Biochemist: Burying a charge costs it its water, while burying a greasy side chain pays only if it fits. How does a nanobody manage a surface with both? The target is a DUF3305 domain-containing protein from Gammaproteobacteria.

Target: MQQLDEHKLLQKDESIWPIAFRLVSEEKQVGRWTTLSWTIEDVVLYDQDRVHEIDESKGSYERLLTLYRDERTDYRFNLSSQDPHLFIVCEEENEQLSPLLITAAQSVASSYMDGDYQVLHIKTPLPVQAWMEAFIGRHGELIEFKRKRCKDKKGRSSGN

Starting nanobody: QVQLQESGGGLVQPGGSLRLSCAASGSSFRLYRVGWYRQAPGKQREPVAISATPTYLTYAEPVKGRFTISRDNAQNKVYLQMNSLKPEDTAVYYCWLVDPYTPEESWGQGTQVTVSS

Structural biologist: The structures are computed, and each change in binding reflects how a prediction model scores that variant's interface, not a measurement. Numbering is sequential along each chain, with no antibody scheme.

Biochemist: What does R33I do in CDR1?

Structural biologist: The starting nanobody has no reliable pose, so the arginine's partners are unknown. The design is inferior by the score. It cannot be placed reliably either, so contacts offer no explanation.

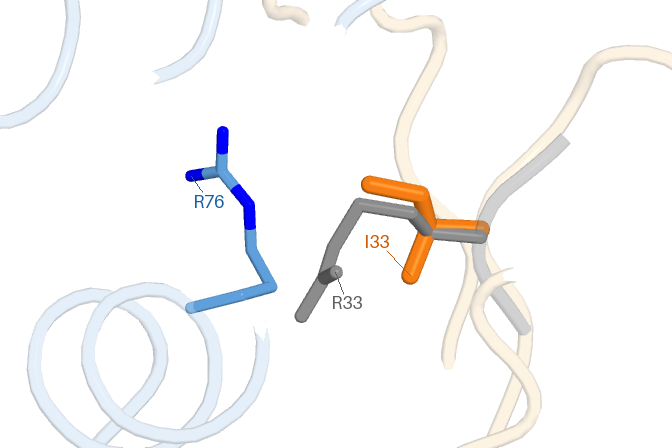
R33I near target R76, with the old side chain gray, the new one orange and target residues blue. Only one of the repeated predictions is pictured each time, with dashes for its possible hydrogen bonds; the text counts only contacts that most of the models share.

Biochemist: And A52F, in CDR2?

Structural biologist: The parent, our best design so far, is still the start, with no assignable contacts for this alanine. Phenylalanine is predicted to weaken binding. The docking remains too uncertain to say why.

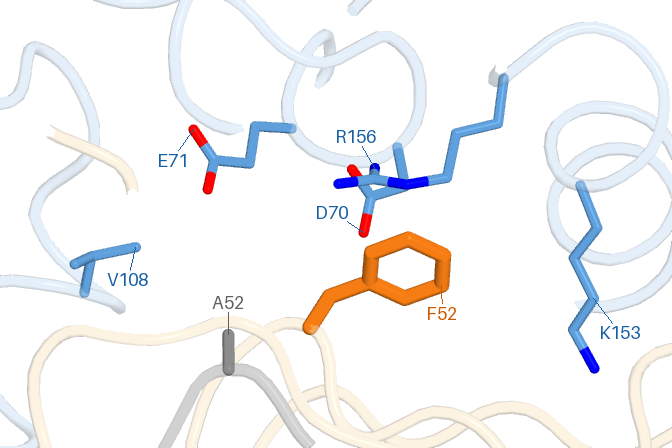
A52F with target D70, E71, V108, K153 and R156.

Biochemist: What about Y101V, in CDR3?

Structural biologist: The tyrosine's partners are likewise unknown. This design is predicted to bind better and becomes the parent. A credible pose emerges, with valine just grazing target L100. So light a contact suggests that shedding the bulky ring may matter more than anything valine adds.

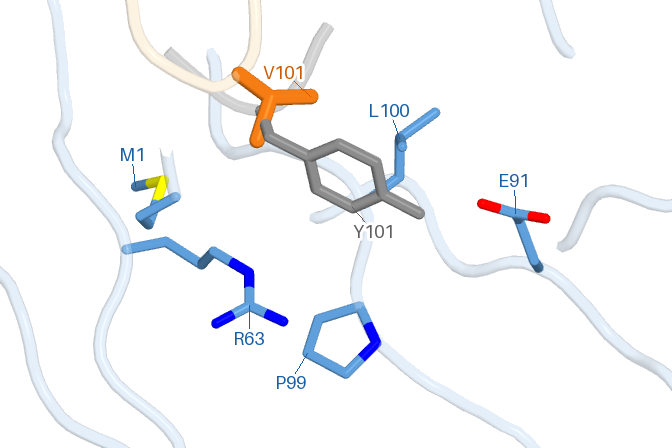
Y101V with target R63, E91, P99 and L100.

Biochemist: Next door, how does P100I fare?

Structural biologist: The proline rests against target L101. The score is essentially unchanged, and the parent stays. Isoleucine reaches target L100 and L101, and the nanobody shifts. Among other changes, binder R30 gains a salt bridge to target E91, while binder L31 leaves target L100 and Y112. Gains and losses may cancel.

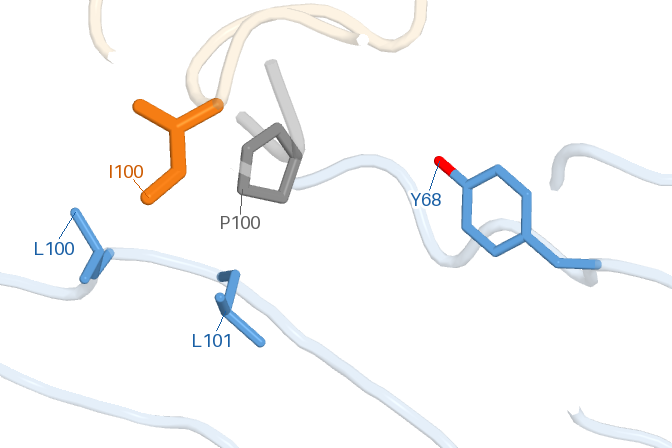
P100I with target Y68, L100 and L101.

Biochemist: And P100R?

Structural biologist: This replaces the same proline on target L101. The mutation is predicted to strengthen binding greatly and is carried forward. Arginine lies against target L101 and V108 and forms a salt bridge with target E71, so its hydrocarbon stem and charged tip plausibly suit this mixed surface. As the pose adjusts, binder R30 trades its hydrogen bond to target Y117 for ones to S111 and Y112, plus a salt bridge to D114. Binder Y56 loses contact with target V108.

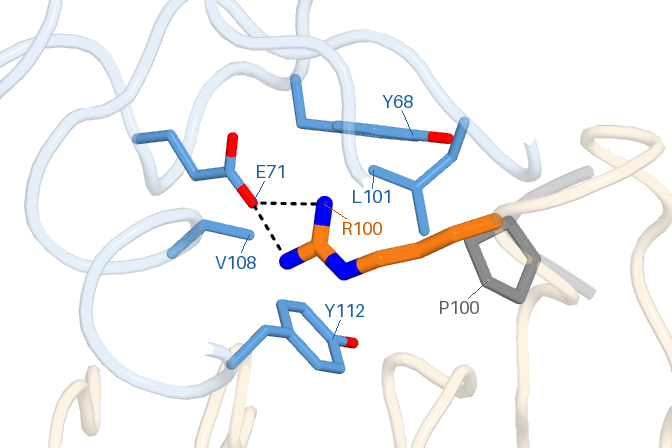
P100R with target Y68, E71, L101, V108 and Y112.

Biochemist: Further along CDR3, what comes of P103L?

Structural biologist: That proline touches target L64 and T66. The design is superior by the score and takes over as parent. Leucine retains only the L64 contact, so the gain has no obvious source. A better hydrophobic fit or a freer backbone could contribute.

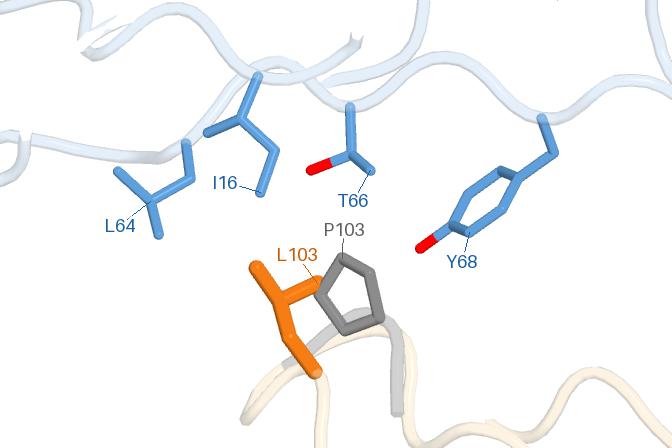
P103L with target I16, L64, T66 and Y68.

Biochemist: What happens with T53S, in CDR2?

Structural biologist: Threonine sits against target V108 and S111. The design is predicted to bind far worse. Serine still touches V108, reaches target Y112 and hydrogen-bonds to S111, while binder Y56 regains target V108 in a shifted pose. Those contacts hardly explain the loss, though threonine's methyl group may help seat the loop.

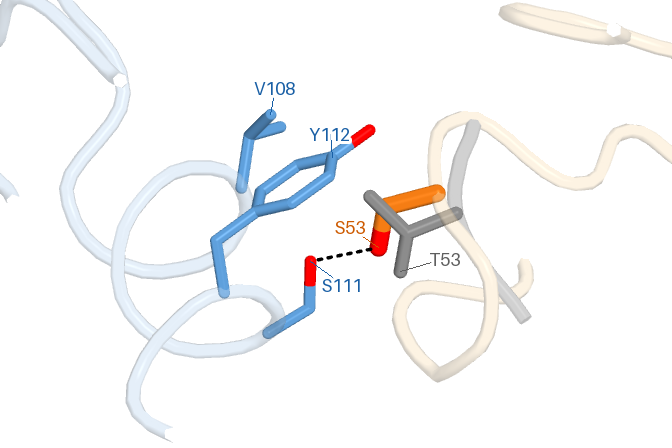
T53S with target V108, S111 and Y112.

Biochemist: And A52V beside it?

Structural biologist: In the parent, this alanine nestles against target E71. Valine is predicted to weaken binding sharply, and no dependable pose remains. Since phenylalanine also scores below alanine in the starting background, I suspect there is room only for a small side chain.

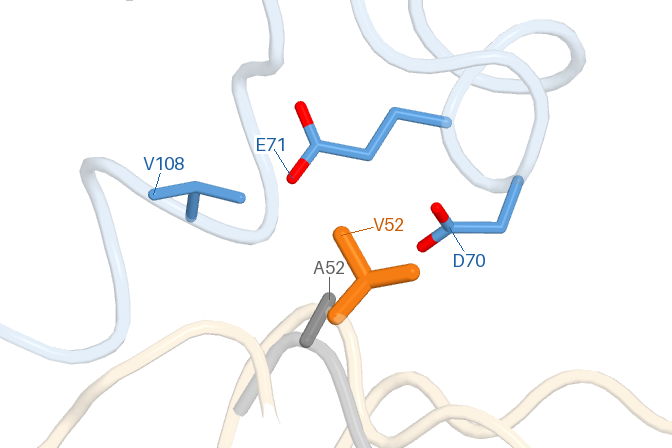
A52V with target D70, E71 and V108.

Biochemist: How about R33N?

Structural biologist: The arginine now lies against target Y68 and forms salt bridges with D70 and E71. By the score, the design is far inferior, and its placement becomes uncertain. Asparagine, like isoleucine earlier, lacks the reach and positive charge that this acidic pair probably calls for.

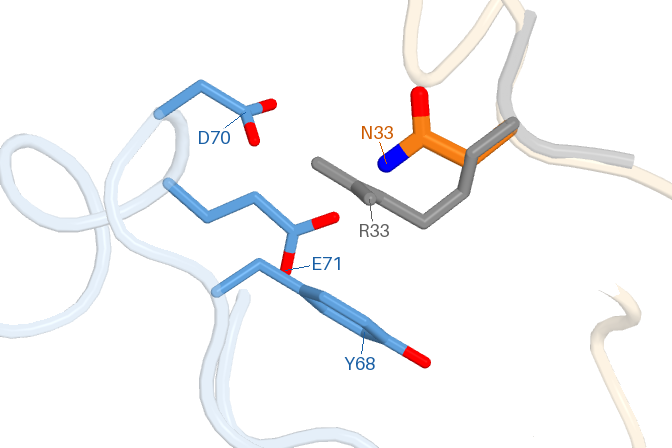
R33N with target Y68, D70 and E71.

Biochemist: What does T53M do?

Structural biologist: Again we start from threonine against target V108 and S111. The design is predicted to bind much worse. Methionine keeps both contacts and adds target S107, but the nanobody moves. With smaller and longer replacements both losing, threonine's compact, branched shape seems to matter.

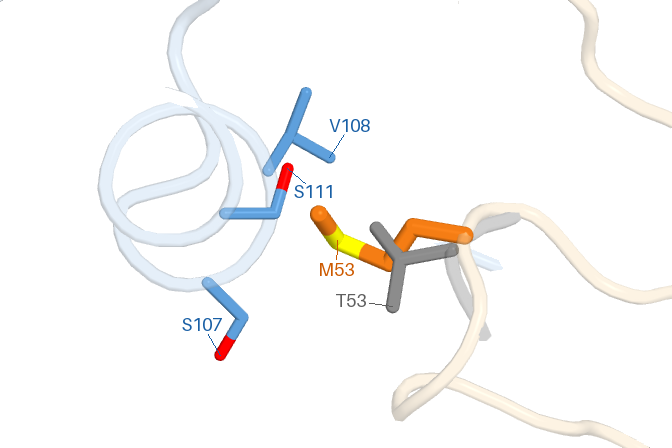
T53M with target S107, V108 and S111.

Biochemist: And R100P, on the current parent?

Structural biologist: The arginine pairs with target E71 and covers L101 and V108. Restoring proline is predicted to weaken binding greatly. Of those partners only L101 remains, and the pose shifts. Binder R30 loses its hydrogen bonds to target S111 and Y112, and new ones from binder R30, T53 and Y56 apparently cannot compensate. This supports arginine at binder position 100 as an anchor for the whole pose.

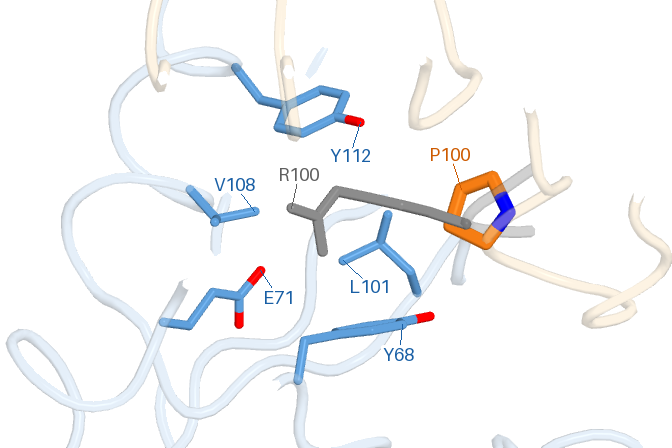
R100P with target Y68, E71, L101, V108 and Y112.

Biochemist: What about Y59R, in CDR2?

Structural biologist: The tyrosine has no consistent contact with the target. This design is far inferior by the score. Arginine finds no lasting partner either, but the pose changes and binder L31 comes off target L100. The effect is presumably indirect, perhaps through support of the loop.

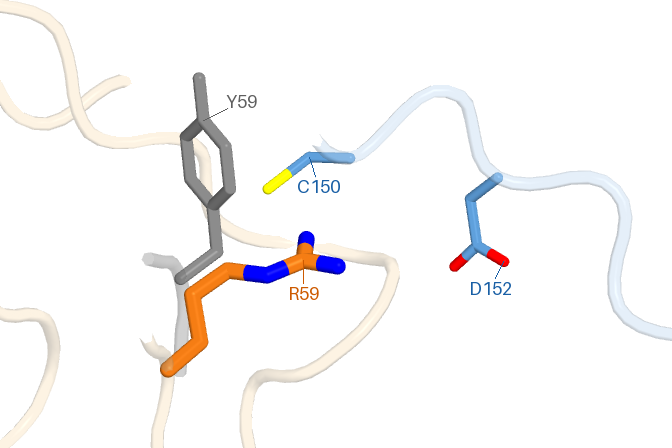
Y59R with target C150 and D152.

Biochemist: In CDR1, how does L31E fare?

Structural biologist: Leucine leans on target L100 and Y112. The glutamate design is predicted to bind far worse. It keeps only L100, and binder R30 loses its hydrogen bond to the backbone of target S111. A carboxylate is probably costly to bury on this hydrophobic patch.

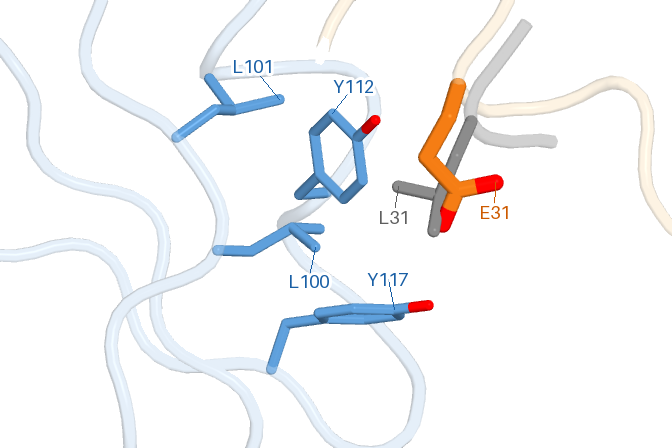
L31E with target L100, L101, Y112 and Y117.

Biochemist: And R30F?

Structural biologist: This arginine rests on target Y112 and Y117 and hydrogen-bonds to the backbone of target S111, while its own backbone bonds to Y112. The mutation is predicted to weaken binding severely, leaving no trustworthy pose. A phenyl ring could pack against tyrosines, but it cannot offer side-chain hydrogen bonds, which may be the difference.

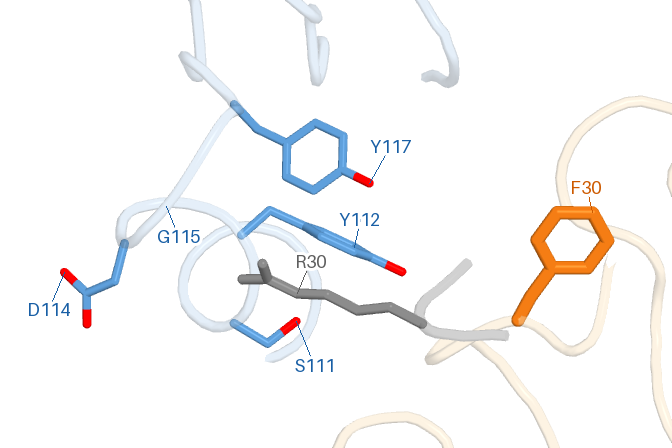
R30F with target S111, Y112, D114, G115 and Y117.

Biochemist: What comes of L31M?

Structural biologist: It replaces the same leucine on target L100 and Y112. The design is far inferior by the score and cannot be docked with confidence. Methionine is also hydrophobic, so together with glutamate it suggests that this spot needs leucine's branched shape as well as its greasiness.

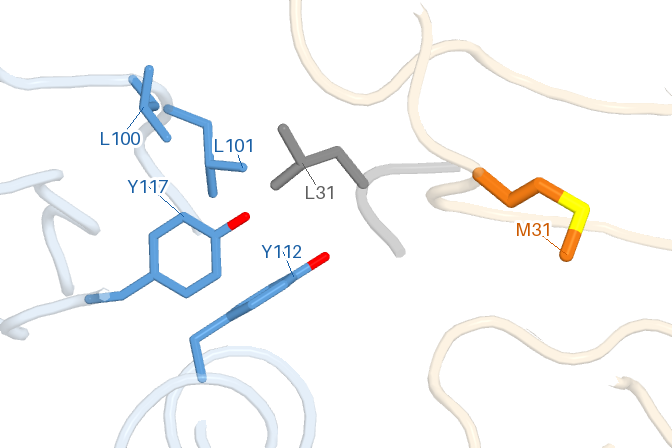
L31M with target L100, L101, Y112 and Y117.

Biochemist: Which design is best overall?

Structural biologist: Y101V/P100R/P103L, with every mutation in CDR3. It is predicted to bind far better than the start, with a confidently modelled interface.

Its sequence: QVQLQESGGGLVQPGGSLRLSCAASGSSFRLYRVGWYRQAPGKQREPVAISATPTYLTYAEPVKGRFTISRDNAQNKVYLQMNSLKPEDTAVYYCWLVDRVTLEESWGQGTQVTVSS

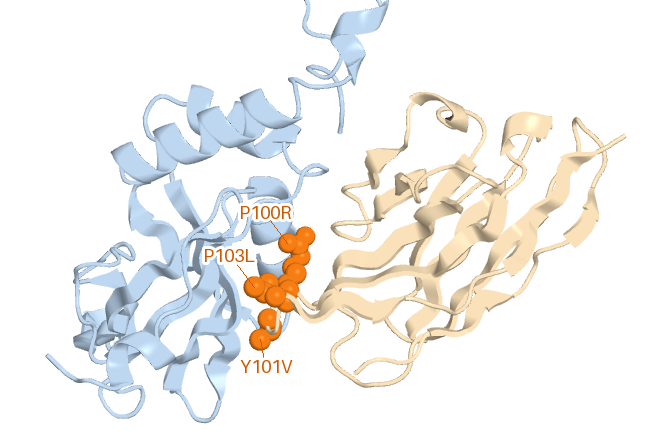
The final complex, with the target pale blue, the binder pale orange and the Y101V/P100R/P103L side chains as orange spheres.

Biochemist: So what does this target want from a binder?

Structural biologist: The predictions favor long, positive side chains at its acidic pair: binder R33 for target D70 and E71, and binder R100 for E71 and the adjoining hydrophobic surface. Around target Y112, they favor binder R30 for hydrogen bonding and binder L31 for nonpolar fit. In CDR2 they prefer a small A52 and a compact T53, and in CDR3 the aliphatic V101 and L103, against target L100 and L64 respectively.

Binder I50, Y56 and T58 also line the acidic stretch around target D70 to D74, and framework E61 pairs with target R147, though no mutation tests them.

The predictions argue against removing those three arginines, enlarging binder position 52, resizing 53, putting glutamate or methionine at 31, or restoring the original CDR3 residues. They also favor keeping binder Y59 over arginine, even without a steady contact of its own.